# Fitting a minibinder to a thioesterase-like domain

A phenylalanine on a β-strand lay at the heart of the binding site on the target, a fluoroacetyl-CoA-specific thioesterase-like domain-containing protein. Around it stood arginines, lysines and a second phenylalanine, all facing a 64-residue minibinder. The structures and binding effects described here were model predictions, and experiments might show something different.

Target sequence: MLETGIKGKDTVKVVSENTAAAVGSGTLLVFATPAMIALMEKTACNSVMPFLEEGCGTVGTMLNVKHMAATPVGMTVTCESELIETDGRRLVFKVTASDEAGVIGEGTHERFIVNNEKFQNKADQKGK

Starting binder: RNWEGLEFDSYAEFKDFFDDEMSDILVEYMGSPELLAEARRYNAASDAALARFIARHGAEALNQ

A model of the two together, with the target as the first chain:
């Protein structure tokens, strides 16, 4: 049963490959903002997956987050998510990322529950 | 989208239709200020159609 209060947690190490320089989002060897956002999405997505019907997943539709501190290569970033609102298929998460020194980013993230095959087919039709 | 008065002969048809409609809405309106309004119209239509389905077929039909 999918209810508010569902929590997720995931961790990534900052390595040369997920820095701003490597992904092209900046010039420095610090954890990339897009990498933090990807971790936030992954954390939220995985947190609700066990409660969905087979063949279903979620798609992200909004992120409103701040990247508040830089994290250098060698440190660990942990994301925690909480499902704070549902409205039919619409899900709203609070997301917070931290390194060993403290909070580095936080905000809200929205996802919608979809049937995977149907959504994929509709998206593919746009390309035709 | 006009979802007025929709009825379905099986729960599988109900699910199939509304799964398809949600996917259409997301592909068309993702990133749009209208997305939340369309999602609310979808929820209302889906709830109404489900209520009609249960009234016609009984709640045990949801186990299909």
């Amino acid at each position: 049963m999918l209810e508010t209060g569902i929590k997720g947690k995931d961790t990534v190490k900052v390595v040369s490959e997920n820095t701003a320089a490597a992904v092209g989002s900046g010039t420095l060897l610090v954890f990339a903002t897009p990498a933090m956002i990807a971790l936030m999405e992954k954390t939220a997505c995985n947190s609700v997956m066990p409660f969905l019907e087979e063949g279903c997943g979620t798609v992200g539709t909004m992120l409103n987050v701040k990247h508040m501190a830089a994290t250098p290569v060698g440190m660990t970033v942990t994301c925690e998510s909480e499902l704070i609102e549902t409205d039919g298929r619409r899900l709203v998460f609070k997301v917070t990322a931290s390194d060993e020194a403290g909070v580095i980013g936080e905000g809200t993230h929205e996802r919608f529950i979809v049937n995977n095959e149907k959504f994929q087919n509709k998206a593919d039709q746009k390309g035709k | 989208r006009n979802w007025e008065g929709l009825e379905f002969d099986s729960y599988a048809e109900f699910k199939d239709f509304f799964d398809d409609e949600m996917s259409d809405i997301l592909v068309e309106y993702m990133g749009s200020p209208e997305l939340l309004a369309e999602a609310r119209r979808y929820n209302a239509a889906s709830d109404a159609a489900l209520a009609r389905f249960i009234a016609r077929h009984g709640a045990e039909a949801l186990n299909q």

That central residue, the target's Phe112, met binder Leu26 from the first helix and Leu35 and Ala39 from the second. Binder aspartates paired with the target's Arg89, Lys118 and Lys122. Each candidate was made from, and compared with, the best design so far, called the working design.

## The charged rim

The first candidate carried Asp19Pro/Tyr42Leu. Binder Asp19 had formed a salt bridge with the target's Arg89 and rested against its Asn115 and Lys118, while Tyr42 had hydrogen-bonded to the same arginine. Predicted affinity decreased. The binder could not be placed reliably, but a proline within a helix and the loss of polar partners for Arg89 were both plausible causes.

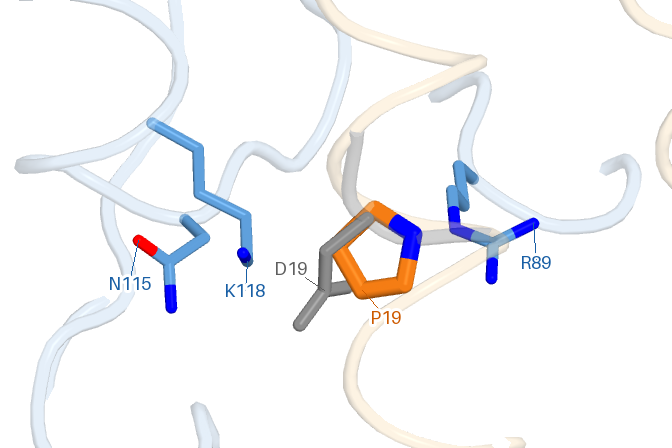
Asp19Pro is shown with the old side chain in gray, the new one in orange, and target Arg89, Asn115 and Lys118 in blue. Here and below, any dashes link polar atoms that lie close in one sampled model; the text follows the consensus of the predictions, so the two can differ.

Asp16Leu/Tyr42Ile replaced the same tyrosine along with an aspartate that had paired with target Lys118. This candidate ranked far lower. Its bound arrangement was also uncertain, though hydrocarbon side chains probably made poor partners for the positively charged rim.

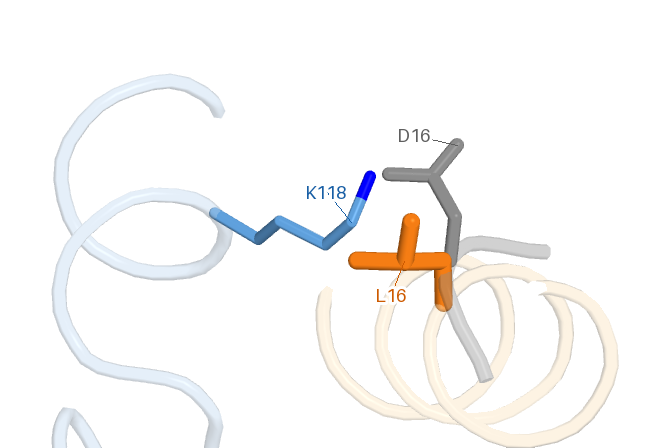
Asp16Leu is shown beside target Lys118.

## The strand face and the neighbouring helix

In Met22Phe/Leu35Met, the original methionine had leaned on target Arg89, and the leucine on target Thr61 and Phe112. Predicted affinity rose sharply, and this became the working design. Binder Phe22 kept the arginine contact and extended to target Phe112 and Val114, Met35 stayed against Phe112, and Leu26 now reached target Val59. Better coverage of the hydrophobic strands was a likely reason, although neither change could be credited separately.

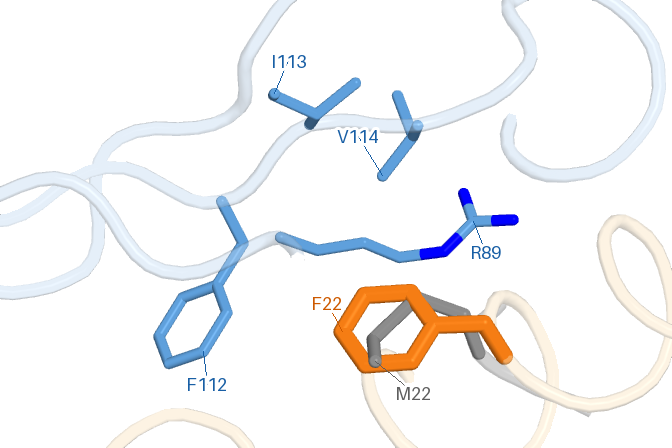
Met22Phe appears with target Arg89, Phe112, Ile113 and Val114.

Met35Phe then put a ring in place of the methionine lying against target Phe112. The change was expected to hurt considerably. The ring still touched Phe112, but neighbouring binder Leu36 lost contact with target Arg90. A rigid, bulky group may have displaced the second helix where a flexible one could adapt.

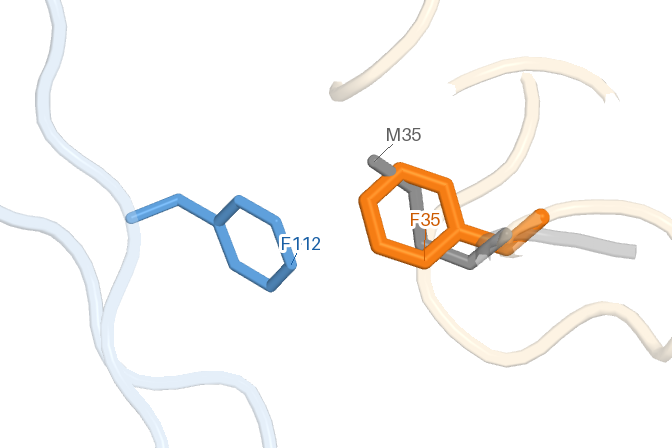
Met35Phe is drawn next to target Phe112.

Ser23Asn altered a first-helix serine that had nestled against target Lys118 and Phe119, hydrogen-bonding to the latter's backbone. Predicted affinity fell steeply. Asparagine bonded to the backbone of Lys118 instead, and binder Asp20 lost its salt bridge to target Lys122. The helices probably approached too closely here to take a larger side chain without shifting.

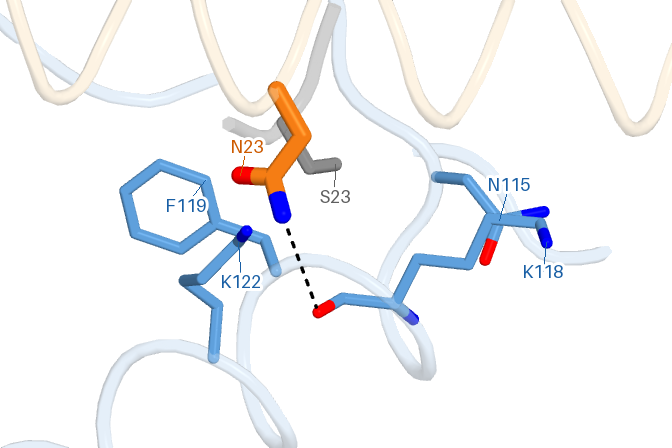
Ser23Asn is shown among target Asn115, Lys118, Phe119 and Lys122.

Next came Phe22Ile/Tyr29Asn. The phenylalanine had spanned target Arg89, Phe112 and Val114, whereas the tyrosine had no lasting contact with the target. Together the changes were predicted to diminish binding greatly. Ile22 reached only Arg89, and binder Ser23 lost its hydrogen bond to the target backbone. Isoleucine may have seated the helix differently, though the change at position 29 could also have mattered.

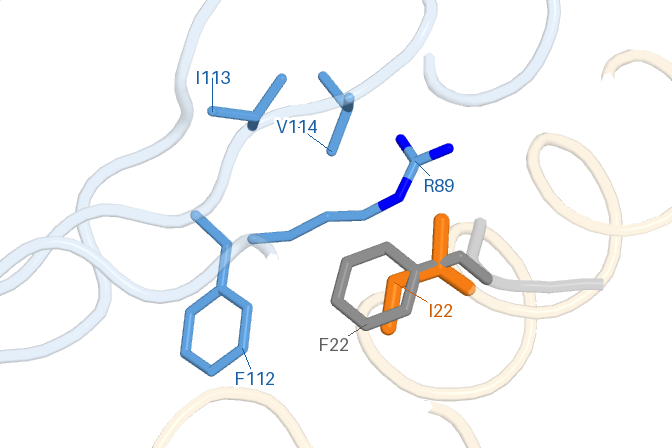
Phe22Ile appears with target Arg89, Phe112, Ile113 and Val114.

## The binder's helices, on and off the contact face

Tyr11Phe/Ser46Tyr changed a residue in each helix, neither in steady contact with the target. The candidate ranked higher, and both changes were carried forward. The new side chains made no steady contacts either, and binder Phe22 slipped away from target Val114, so the interface did not explain the gain. An effect on the binder's own fold was possible.

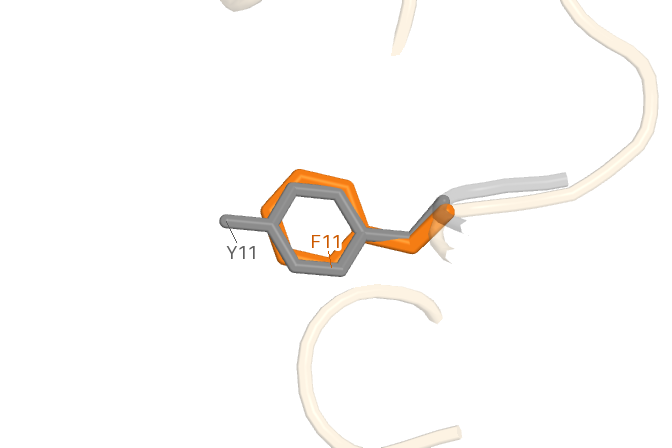
Tyr11Phe is shown with no target residue near enough to draw.

Phe22Met/Val27Met restored methionine where the ring had touched target Arg89 and Phe112, and lengthened a valine that had met target Phe119 and Lys122. Predicted affinity stayed about level, so the working design was retained. Met22 touched only Arg89, while Met27 added target Ala123. The changes might have offset each other, or the ring at position 22 might have mattered less than its contacts suggested.

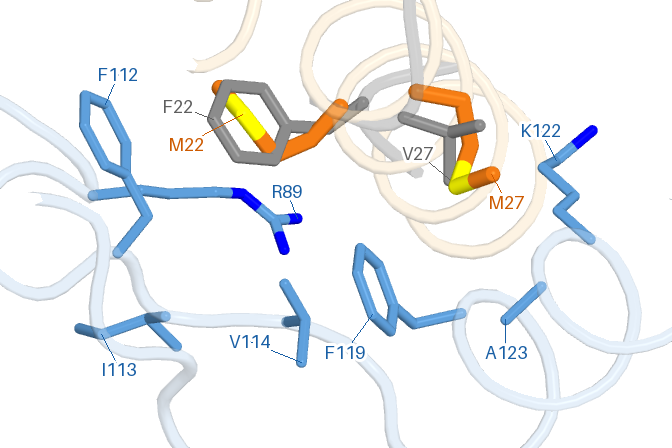
Phe22Met/Val27Met is drawn with target residues including Arg89, Phe112, Phe119 and Ala123.

Ser10Thr added a methyl group to a binder loop residue with no persistent target partner. The ranking hardly moved, and the change was not kept. Threonine also stayed out of the interface, which fitted that result.

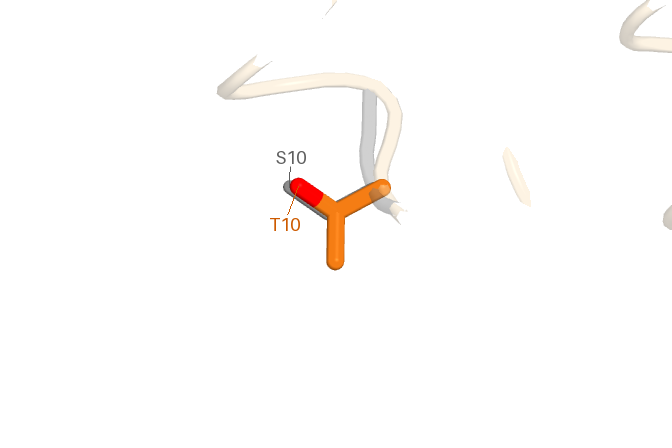
Ser10Thr appears without target residues, none being close enough.

Asp19Ile/Ser23Met replaced the aspartate paired with target Arg89 and the serine bonded to the backbone of target Phe119. A large decrease in predicted affinity followed. Met23 spread across target Val114, Asn115, Lys118, Phe119 and Lys122, and Ile19 touched Asn115 and Lys118, but the salt bridge and hydrogen bond were gone. Broader packing apparently could not make up for those polar links, or the methionine crowded a tight space.

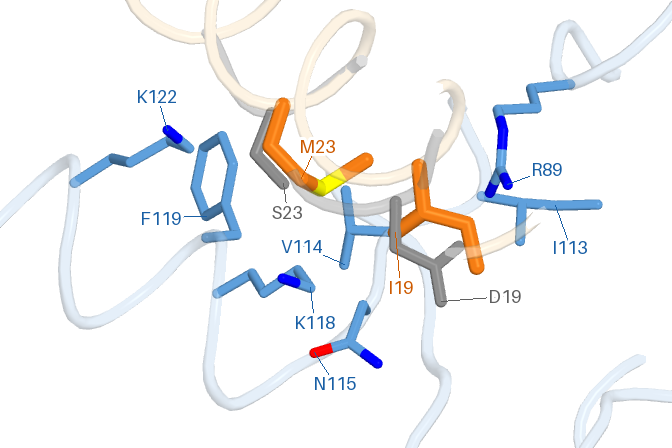
Asp19Ile/Ser23Met is shown with target residues including Arg89, Asn115, Lys118 and Phe119.

## The hydrophobic centre and its surroundings

Before Leu26Phe/Asn43Gln, the leucine had sat among target Val59, Phe112 and Phe119, and the asparagine had only grazed target Asp87, Gly88 and Arg89. The pair ranked much lower. Phe26 added target Thr61 and Val114, and Gln43 rested on Gly88, but binder Ser23 no longer packed against target Phe119. The ring may have been too large for the hollow, although its effect could not be separated from the glutamine's.

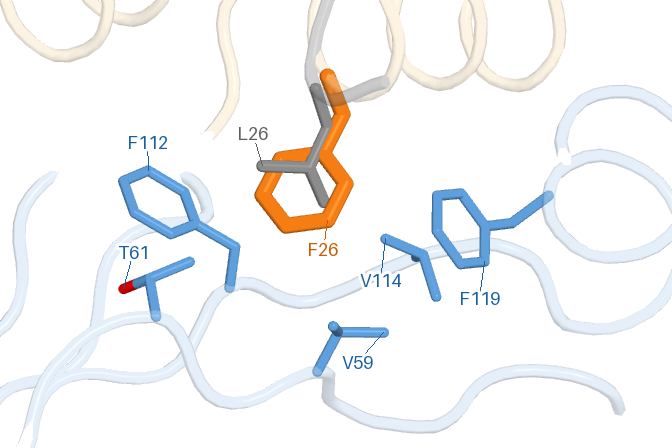
Leu26Phe is drawn among target Val59, Thr61, Phe112, Val114 and Phe119.

Arg41Glu reversed the charge of a second-helix residue that had no regular contact with the target. It was predicted to boost binding and joined the working design. Glu41 found no direct partner, but binder Phe22 regained target Val114, Val27 reached target Ala123, and Met30 met target Val59. A more negative binder plausibly suited this lysine- and arginine-rich site, since charges act over a distance.

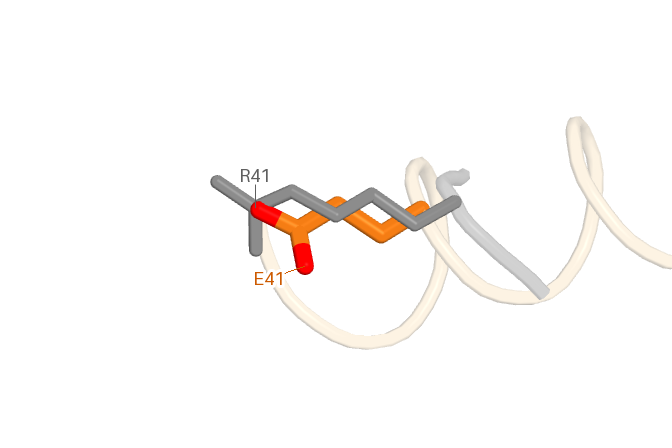
Arg41Glu is shown with no target residue within drawing range.

Val27Met was then tried alone, with the valine now touching target Phe119, Lys122 and Ala123. Predicted affinity was essentially unchanged, and valine stayed. Methionine met the same residues, so its length seemed to offer little. This also suggested that it had not been masking a large cost of Phe22Met earlier.

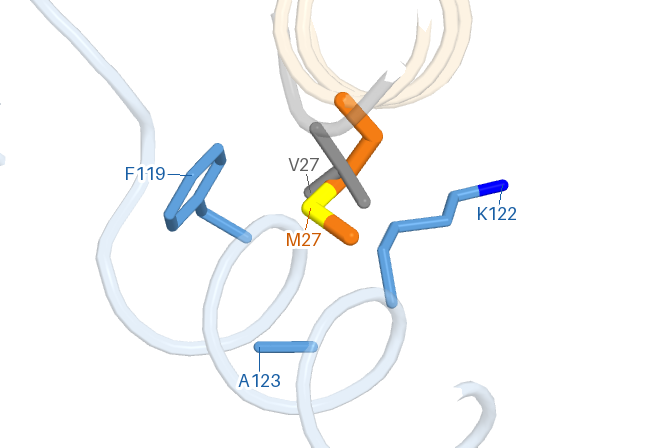
Val27Met appears beside target Phe119, Lys122 and Ala123.

Leu26Met/Gly31Asn changed the leucine lodged among target Val59, Phe112 and Phe119, plus a loop glycine that had brushed target Thr61. The combination was expected to hurt badly. No dependable bound structure emerged to show why. Leucine's shape may have been important, or the loop between the helices may have needed glycine's backbone freedom.

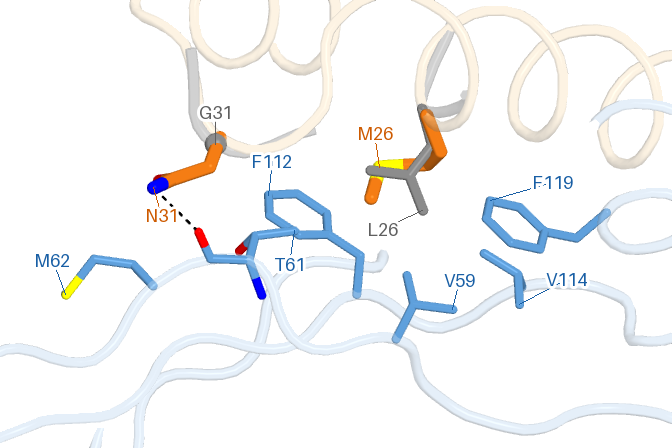
Leu26Met/Gly31Asn is drawn with target residues including Val59, Thr61, Phe112 and Phe119.

Phe22Ile, this time by itself, removed the ring lying across target Arg89, Phe112 and Val114. Predicted affinity fell a long way. Ile22 retained only Arg89, and binder Leu26 and Met30 both lost target Val59. Methionine had seemed tolerable at position 22 while also touching only Arg89, so lost contacts were an incomplete explanation. Isoleucine branches right beside the backbone, which may have fitted this helical position poorly.

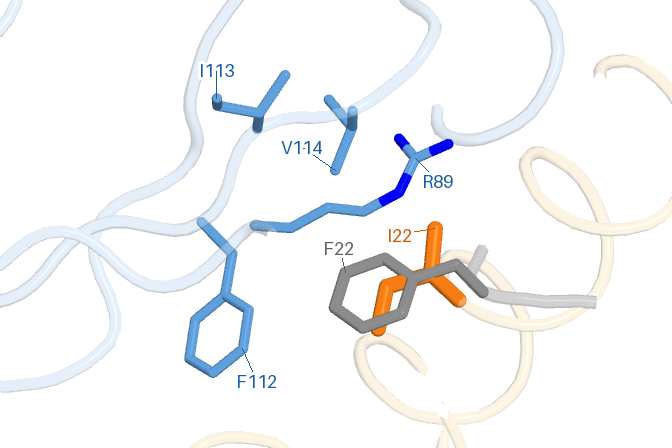
Phe22Ile is shown against target Arg89, Phe112, Ile113 and Val114.

Asp20Gln/Leu26Trp neutralized an aspartate that had bridged target Lys118 and Lys122, and enlarged the leucine facing target Val59, Phe112 and Phe119. It ranked far below the working design. The complex was too uncertain for contacts to be read, but lost charge pairing and crowding by tryptophan were both reasonable suspects.

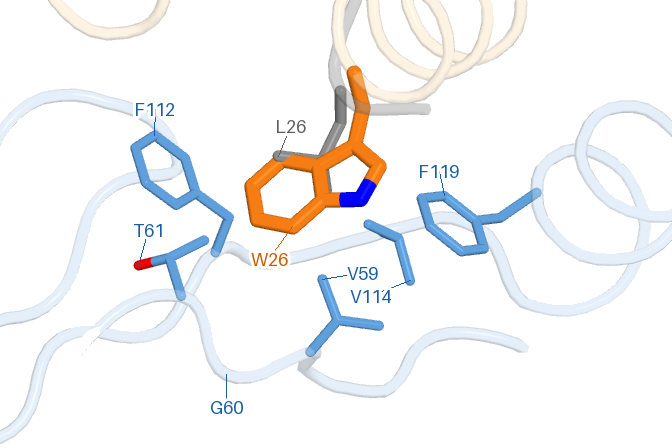
Leu26Trp appears with target residues including Val59, Thr61, Phe112 and Phe119.

## The whole interface

The best design overall carried Tyr11Phe/Met22Phe/Leu35Met/Arg41Glu/Ser46Tyr. It ranked far higher than the starting binder, and its interface was predicted with confidence.

Final binder: RNWEGLEFDSFAEFKDFFDDEFSDILVEYMGSPEMLAEAREYNAAYDAALARFIARHGAEALNQ

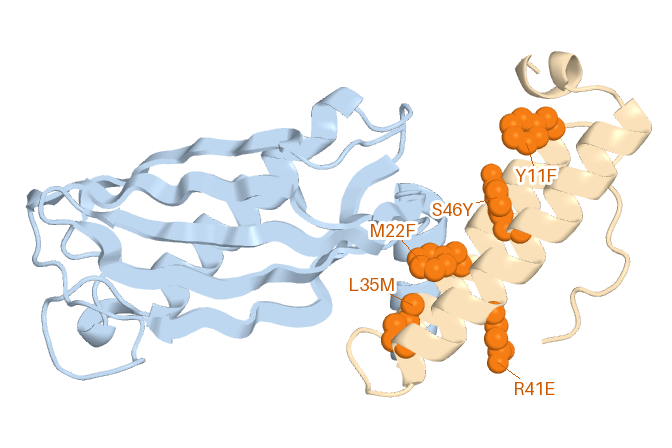
The final complex shows the target in pale blue and the binder in pale orange, with side chains that differ from the start as orange spheres.

The predictions favored a closely fitted hydrophobic centre over the target's Val59, Phe112, Val114 and Phe119. On the binder, that meant leucine at 26, phenylalanine or perhaps methionine at 22, flexible methionine at 35, and valine or methionine at 27. Position 23 suited a small serine that could hydrogen-bond to the target backbone.

Around that centre, the favored designs kept binder Asp16, Asp20 and Asp24 opposite the target's lysines, and Asp19 and Tyr42 opposite its Arg89. Away from direct contact, glutamate at 41 was expected to help, as were Phe11 and Tyr46 together.

The clearest things to avoid were isoleucine at 22, asparagine at 23 and phenylalanine at 35, each of which sharply lowered predicted affinity on its own. Replacing Leu26 or the polar residues along the rim also looked unfavorable, although that evidence came only from paired changes.